# Side-chain chemistry of an antibody against an NfeD family protein

How does an antibody grip a surface where exposed aromatic and aliphatic side chains lie beside charged loops? It must cover the greasy patches while leaving polar groups a partner or access to water. That is the problem posed by this NfeD family protein from Enterobacteriaceae.

Target sequence: VSRFKGKEFTLSDDIVNGKGQLLIGDTFWPVETLHNENYPAGTRVIVTDMQGITLKVMTIEDKNENKE

Starting antibody Fv: VH: QVQLQQPGAEVVKPGASVRLSCKASGYTFTDHSYNWVKQRPGQGLEWIGNIMPAFDVINHNEKFKSKATLTADTSSSTAYMQLSSLTSDDSAVYYCARASAKKKGFAYWGQGTTLTVSS VL: DVQMTQSPASLSVSVGETVTITCRASENINKLLAWYQQKQGKSPQLLVYAASNLVAGVPSRFSGSGSGTQYSLKINSLQSEDFGSYYCQHYFIPLQTFGSGTKLEIK

This is the structural model for those sequences.
């Protein structure tokens, strides 16, 4: 069970080709976007799922649009 | 000043369990993860696992998943590793280590506990 | 899991020589790699983080380089205090693997 699901984080590095990393505390975790999106460092993201050690993320803006 | 304090030595009998401690000071305990590293005499470093107390998350090297149990006590700022069913292969120095600020490796190490498993 | 292949396992050299130690990762680790020095009987000490950044106080004769899967630590003009063991380590994922180590000995 992922302890990170539903939590928000700020990207410390760019996501490129839908893949990147998220620094949580002092530990790096691999991340992938839901639809291979790219986002710059500083983007606020939410963890939606975990597959193995990889965290699936979307931006806060994308989350709000899906609630419509 | 960041410090990780470990007892210097432990002597235990085969088949027993031991709990090794790593007391942190000089910073907010829950801001960091605590890593455990094994080094047998004359051998290299093996990462055992870590615990992230702020998230109650533990990661293990698969090799050590059944051998080592990682816990933390935030009230005493102490990380623990329990080693079970001890054999002579468990005789080693065990370090605790903490990463520094983001994007850095293990900048802070305890002085290590020498565990001797002996009849 | 990410595997680290470190070479050479040992090296016998004289003071003043230049040494290069290499690590290869089984996949791209995006420069999230550290180098450590360990003197006999002591805890490891961090020398380099993020592949190429020297920790404050580490002599400038040490340098780290690399990207992707290939990384190296170079020691120019080796000094007597540089003998000991060296380890690479990635921190690209939470499962953080060390290389097997390089023992640097006086010739």
């Amino acid at each position: 069970v992922s302890r990170f699901k539903g939590k928000e984080f700020t990207l410390s590095d760019d996501i490129v080709n839908g893949k990147g990393q998220l620094l949580i505390g002092d530990t790096f975790w691999p991340v992938e976007t839901l639809h291979n999106e790219n986002y710059p460092a500083g983007t606020r993201v939410i963890v939606t799922d975990m597959q193995g050690i990889t965290l699936k993320v979307m931006t806060i803006e994308d989350k709000n649009e899906n609630k419509e | 000043q960041v410090q990780l304090q470990q007892p210097g030595a432990e002597v235990v009998k085969p088949g027993a369990s031991v709990r090794l401690s790593c007391k942190a000071s000089g910073y907010t305990f829950t801001d960091h993860s605590y890593n455990w590293v094994k080094q047998r005499p004359g051998q290299g470093l093996e990462w055992i696992g870590n615990i992230m107390p702020a998230f109650d998350v533990i990661n293990h090297n698969e090799k050590f998943k059944s051998k080592a149990t990682l816990t933390a006590d935030t009230s005493s700022s102490t990380a623990y590793m329990q080693l079970s069913s001890l054999t002579s292969d468990d005789s080693a120095v065990y370090y605790c280590a903490r990463a520094s600020a983001k994007k850095k490796g293990f900048a802070y190490w305890g002085q290590g506990t020498t565990l001797t498993v002996s009849s | 899991d990410v595997q680290m292949t470190q070479s050479p396992a040992s090296l016998s050299v004289s003071v003043g020589e230049t040494v290069t130690i290499t690590c290869r990762a089984s996949e791209n680790i995006n420069k999230l790699l550290a180098w450590y020095q360990q003197k006999q009987g002591k805890s490891p000490q961090l020398l380099v983080y993020a592949a190429s950044n020297l920790v404050a106080g580490v002599p400038s004769r040490f340098s780290g380089s690399g990207s992707g899967t290939q990384y190296s630590l170079k020691i120019n003009s080796l000094q007597s205090e540089d003998f000991g063991s060296y380890y690479c380590q990635h921190y690209f994922i939470p499962l953080q693997t060390f290389g097997s180590g390089t023992k640097l000995e006086i010739k």

Nothing here has been made or assayed, and all structures and binding effects are predictions. Numbering runs sequentially along each chain, and antibody residues are marked heavy or light.

The target offers Ile24, Phe28, Trp29 and Pro30 on strands, and Arg3, Phe4, Asp26 and Ile53 in loops. Each trial alters the best design so far, called the template, and is compared with it.

## Trial 1: glutamate in place of heavy Asn59

Problem: Evaluate glutamate in place of heavy Asn59: better binder, worse binder, or equivalent?

Solution: A far worse binder, by prediction. In CDR-H2, asparagine rests against target Trp29, whereas the glutamate variant cannot be placed reliably on the target. A longer, charged side chain may be hard to accommodate beside the indole ring. Asparagine stays.

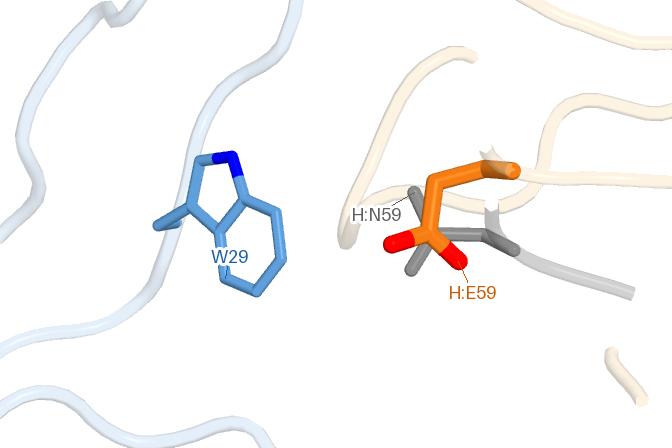
Glutamate in place of heavy Asn59 near target Trp29, with the old side chain gray, the new one orange and target residues blue. Here and below, any dashes link polar atoms that lie close in one sampled model; only those that persist from model to model count as bonds in the text.

## Trial 2: leucine in place of light Gln96

Problem: Is the interaction likely to be reinforced by leucine in place of light Gln96?

Solution: Yes, the model suggests so. This CDR-L3 glutamine only grazes target Thr27, and leucine makes no lasting target contact. Elsewhere, heavy Phe55 gains packing against target Lys7. The benefit may be indirect, perhaps through better loop support. Leucine enters the template.

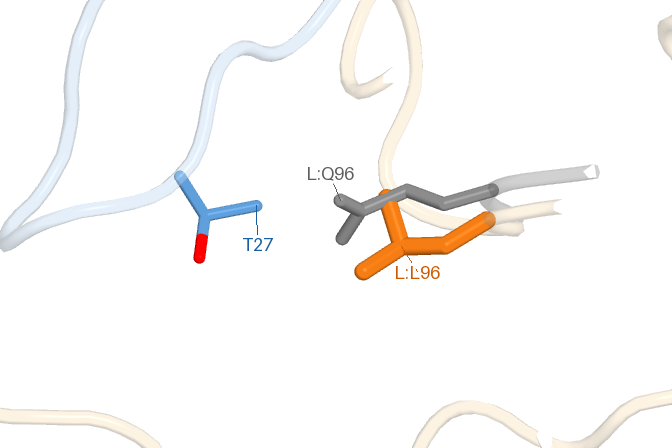
Leucine in place of light Gln96, with target Thr27.

## Trial 3: asparagine in place of light Ile93

Problem: Does asparagine in place of light Ile93 reduce affinity?

Solution: No, it raises the predicted affinity. From CDR-L3, isoleucine lies against target Pro30 and Ile53, while asparagine keeps only Ile53. Reduced packing does not explain a gain, though the small amide might suit the loop's shape or its exposure to water. Asparagine is carried forward.

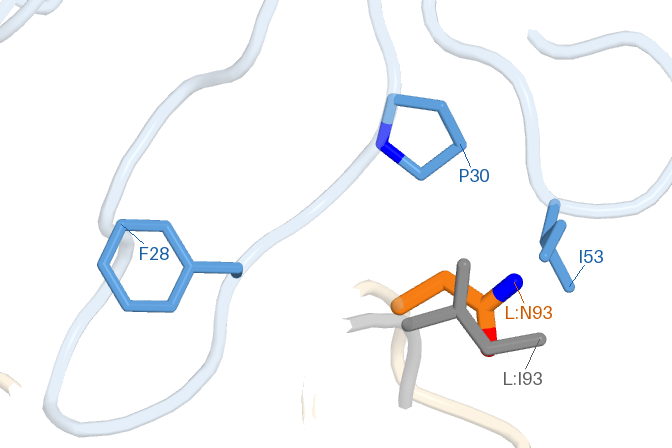
Asparagine in place of light Ile93, with target Phe28, Pro30 and Ile53.

## Trial 4: arginine in place of heavy Asn59

Problem: How does arginine in place of heavy Asn59 change affinity?

Solution: It is predicted to lower it. Arginine meets target Trp29 just as asparagine does, but an opportunity for cation–π attraction brings no net reward. With both glutamate and arginine losing, this position seems to prefer something compact and neutral. Asparagine remains.

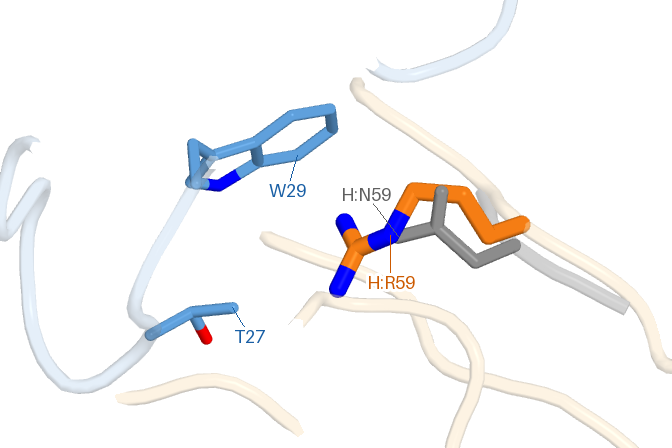
Arginine in place of heavy Asn59, with target Thr27 and Trp29.

## Trial 5: arginine in place of heavy Ser33

Problem: Does arginine in place of heavy Ser33 make a better, worse or equivalent binder?

Solution: A much worse one, as modelled. This CDR-H1 serine hydrogen-bonds to target Asp26 through both backbone and side chain. With arginine, no dependable binding arrangement emerges. Although its charge complements aspartate, its bulk probably disrupts that close fit. Serine is retained.

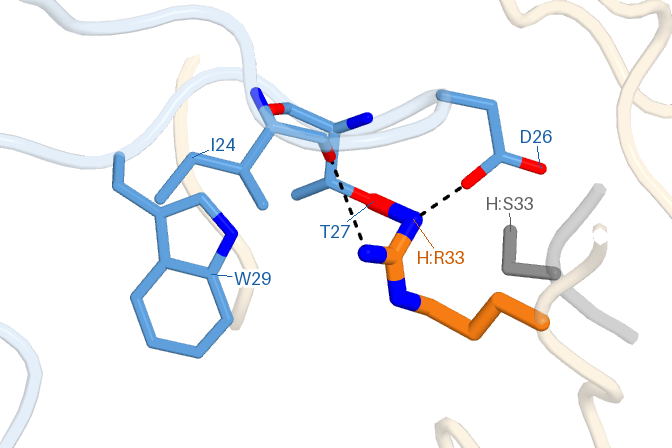
Arginine in place of heavy Ser33, with target Ile24, Asp26, Thr27 and Trp29.

## Trial 6: glycine in place of heavy Ala99

Problem: Is glycine in place of heavy Ala99 likely to reinforce the interaction?

Solution: No, it is expected to undermine it. Alanine in CDR-H3 sits against target Asp26, which glycine scarcely reaches, and heavy His32 also loses its hydrogen bond to that aspartate. Removing the methyl group plausibly leaves a gap and loosens the loop. The template keeps alanine.

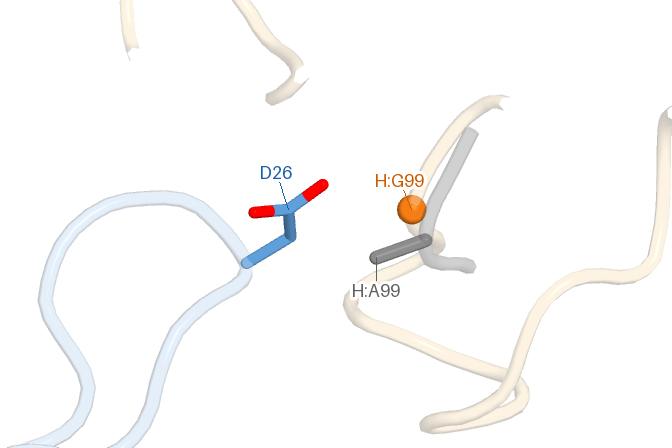
Glycine in place of heavy Ala99, with target Asp26.

## Trial 7: substitutions at heavy Ala99 and Ala101, light Phe92 and Pro94

Problem: Take tyrosine in place of heavy Ala99, isoleucine in place of heavy Ala101, histidine in place of light Phe92 and isoleucine in place of light Pro94. Do they together reduce affinity?

Solution: Yes, the predicted drop is large. In the template's CDR-H3, Ala99 touches target Asp26, while Ala101 has no persistent contact. In CDR-L3, Phe92 lies against target Gln21 and hydrogen-bonds to it through the backbone, and Pro94 covers target Thr27 and Trp29. The variant yields no trustworthy complex. Crowding or lost proline rigidity could contribute, but no single substitution can be blamed. None is kept.

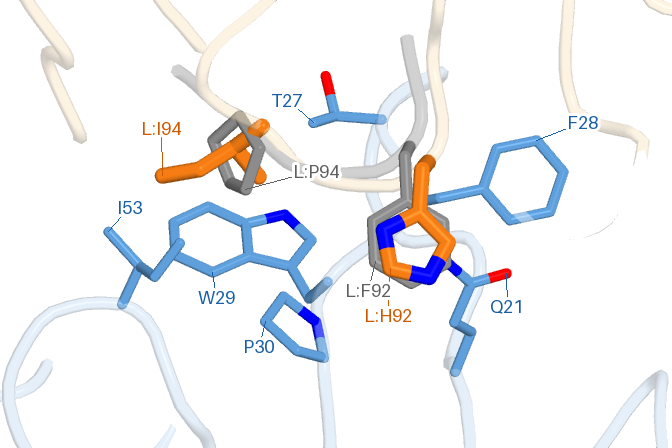
Isoleucine in place of light Pro94 and histidine in place of light Phe92, with target Gln21, Thr27, Phe28, Trp29, Pro30 and Ile53.

## Trial 8: lysine in place of light Asn93

Problem: What does lysine in place of light Asn93 do to affinity?

Solution: It sharply lowers the computed affinity. Asparagine nestles against target Ile53, but with lysine the antibody's placement becomes uncertain. A long, charged chain is probably a poor match for this nonpolar neighbourhood. Asparagine stays.

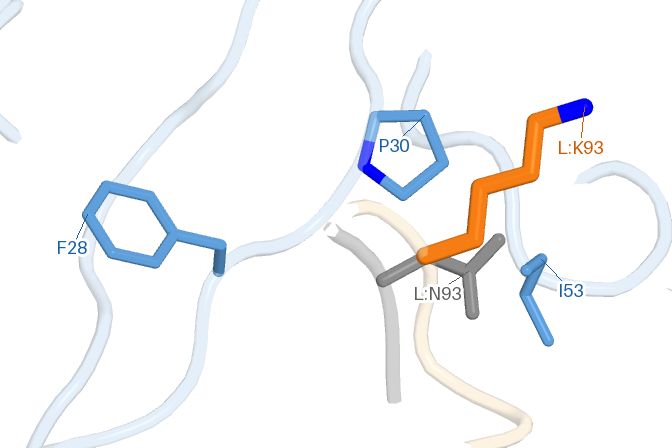
Lysine in place of light Asn93, overlaid on the earlier design's pose, with target Phe28, Pro30 and Ile53.

## Trial 9: glutamine in place of light Leu95

Problem: Evaluate glutamine in place of light Leu95: better, worse or equivalent?

Solution: A worse binder, according to the prediction. This CDR-L3 leucine packs against target Ile53, which glutamine merely brushes. Swapping a branched hydrocarbon for an amide likely sacrifices useful hydrophobic contact. Leucine is retained.

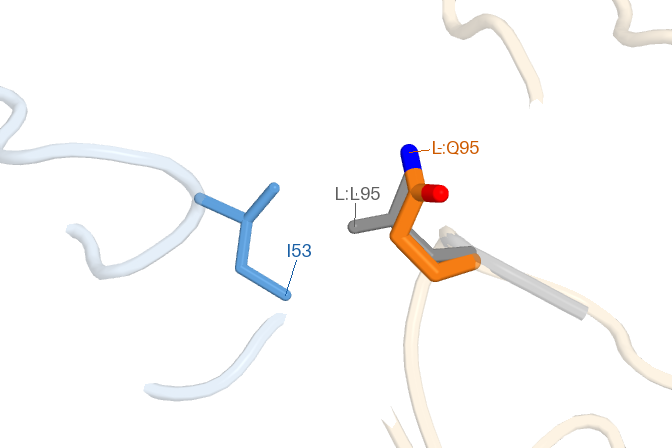
Glutamine in place of light Leu95, with target Ile53.

## Trial 10: lysine in place of heavy Ala99

Problem: Is the interaction likely to be reinforced by lysine in place of heavy Ala99?

Solution: Yes, reinforcement is predicted. Lysine preserves alanine's packing against target Asp26 and adds a hydrogen bond to that residue's backbone. Its slender chain apparently brings a donor within reach. Heavy His32 loses its bond to Asp26, as it does with glycine, so that loss alone cannot decide the outcome. Lysine joins the template.

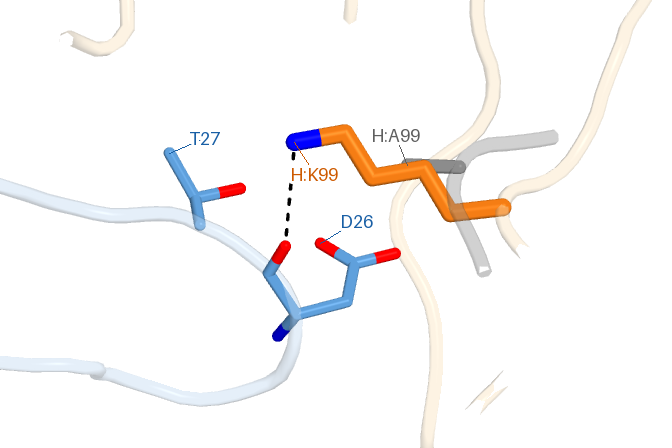
Lysine in place of heavy Ala99, with target Asp26 and Thr27.

## Trial 11: phenylalanine in place of heavy Asp56

Problem: Does phenylalanine in place of heavy Asp56 reduce affinity?

Solution: No, the modelled affinity is about the same. The CDR-H2 aspartate forms a salt bridge with target Arg3. Phenylalanine instead lies against that arginine and hydrogen-bonds to it through the backbone, which may offset the lost charge pair. With no clear gain, aspartate stays.

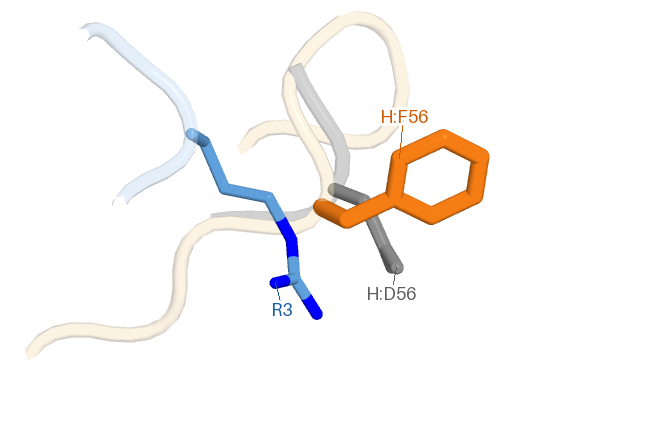
Phenylalanine in place of heavy Asp56, with target Arg3.

## Trial 12: glutamate in place of heavy Val57

Problem: How does glutamate in place of heavy Val57 change affinity?

Solution: It lowers the expected affinity. Valine in CDR-H2 fits against target Arg3, Phe4 and Trp29. Glutamate keeps the aromatic contacts but loses Arg3, forming no salt bridge, while light Asn93 picks up target Pro30. An unpaired carboxylate among aromatic rings probably pays for shedding water. Valine remains.

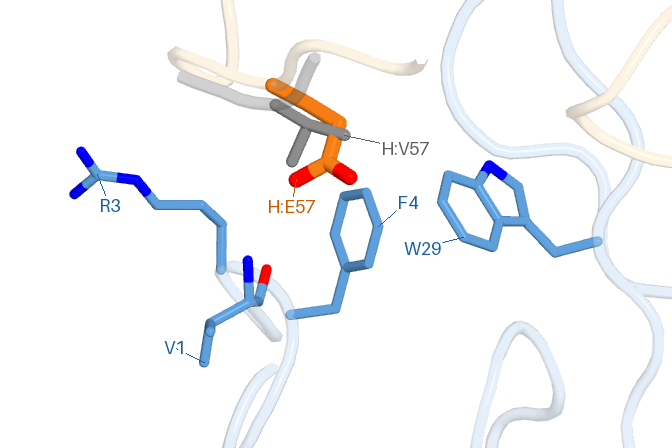
Glutamate in place of heavy Val57, with target Val1, Arg3, Phe4 and Trp29.

## Trial 13: alanine in place of light Asn93

Problem: Is the binder better, worse or equivalent with alanine in place of light Asn93?

Solution: Far worse, by prediction. Asparagine's packing on target Ile53 gives way to glancing contacts with target Phe28, Pro30 and Ile53. Alanine seems too small, just as lysine seems too long or too charged. Medium-sized, neutral isoleucine and asparagine fare better, and asparagine is kept.

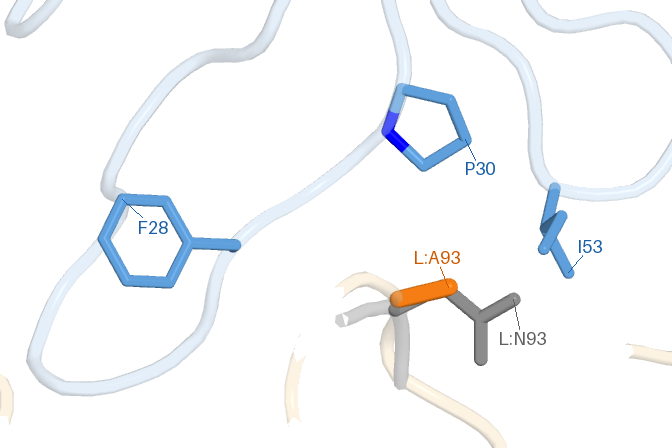
Alanine in place of light Asn93, with target Phe28, Pro30 and Ile53.

## Trial 14: substitutions at heavy His32, Ala54, Ile58 and Gly105

Problem: In the heavy chain, take tyrosine in place of His32, glutamate in place of Ala54, valine in place of Ile58 and valine in place of Gly105. Is the interaction likely to be reinforced?

Solution: Yes, the computed binding improves. In CDR-H1, tyrosine only skims target Asp26, like the histidine it replaces. Positions 54 and 58 in CDR-H2 and 105 in CDR-H3 have no sustained target contact before or after. Contacts therefore leave the gain unexplained, and no single substitution earns the credit. All four enter the template.

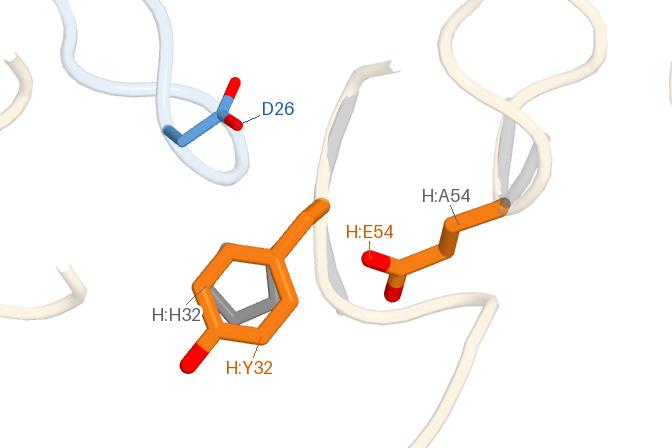
Tyrosine in place of heavy His32 and glutamate in place of heavy Ala54, with target Asp26.

## Trial 15: histidine in place of heavy Lys99

Problem: Does histidine in place of heavy Lys99 reduce affinity?

Solution: Yes, a steep fall is predicted. Lysine lies along target Asp26 and bonds to its backbone, whereas the histidine variant finds no convincing binding position. A rigid ring may lack lysine's reach and crowd a space that alanine tolerates. Lysine stays.

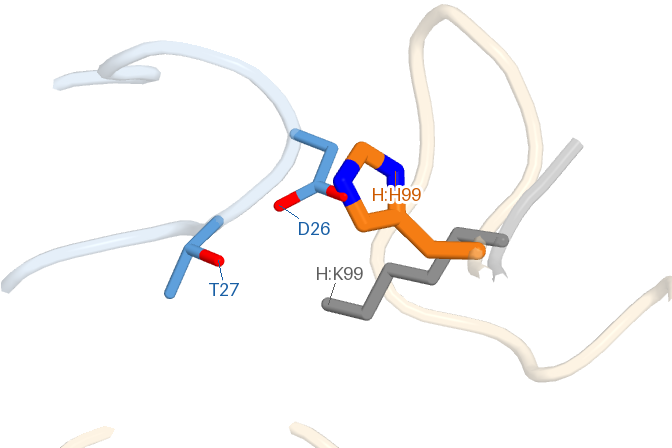
Histidine in place of heavy Lys99, overlaid on the earlier design's pose, with target Asp26 and Thr27.

## What this target wants from a binder

The best design is the template from trial 14, with a confidently modelled interface and far better predicted binding than the start. It carries light Asn93 and Leu96, and heavy Tyr32, Glu54, Val58, Lys99 and Val105.

Final sequence: VH: QVQLQQPGAEVVKPGASVRLSCKASGYTFTDYSYNWVKQRPGQGLEWIGNIMPEFDVVNHNEKFKSKATLTADTSSSTAYMQLSSLTSDDSAVYYCARKSAKKKVFAYWGQGTTLTVSS VL: DVQMTQSPASLSVSVGETVTITCRASENINKLLAWYQQKQGKSPQLLVYAASNLVAGVPSRFSGSGSGTQYSLKINSLQSEDFGSYYCQHYFNPLLTFGSGTKLEIK

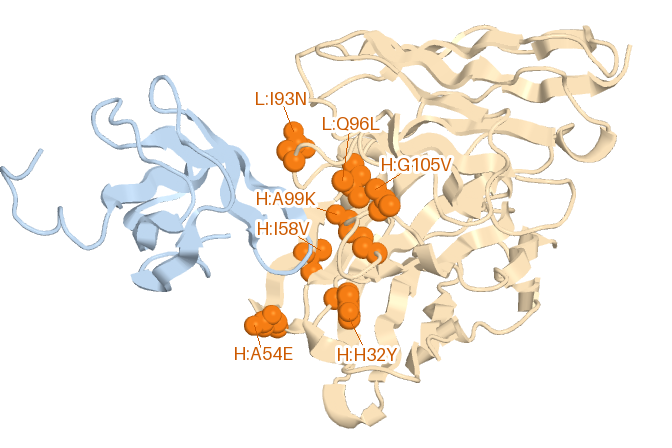
The whole final complex, with the target pale blue, the antibody pale orange and side chains that differ from the start as orange spheres.

Around target Asp26, the predictions favor a small hydrogen-bonding serine at heavy 33 and a slender lysine at heavy 99. Across target Phe4, Ile24 and Trp29, they favor nonpolar cover from heavy Met52, Phe55 and Val57, with compact, neutral Asn59 alongside, although Met52 and Phe55 are never varied. Target Arg3 accepts either aspartate or phenylalanine at heavy 56.

Beside target Ile53, the predictions favor a medium-sized neutral residue at light 93, preferably asparagine, and hydrophobic leucine at light 95. Light Leu96 appears to help indirectly. Light Leu32 and Tyr91 and heavy Lys104 cover target Phe28, light Phe92 holds target Gln21, and light Pro94 meets target Thr27 and Trp29, though none is tested alone.

The predictions argue against long charged side chains at heavy 33 and 59 or light 93, glutamate at heavy 57, glycine or histidine at heavy 99, alanine at light 93 and glutamine at light 95. A nearby opposite charge does not appear to be enough, because the side chain must also fit.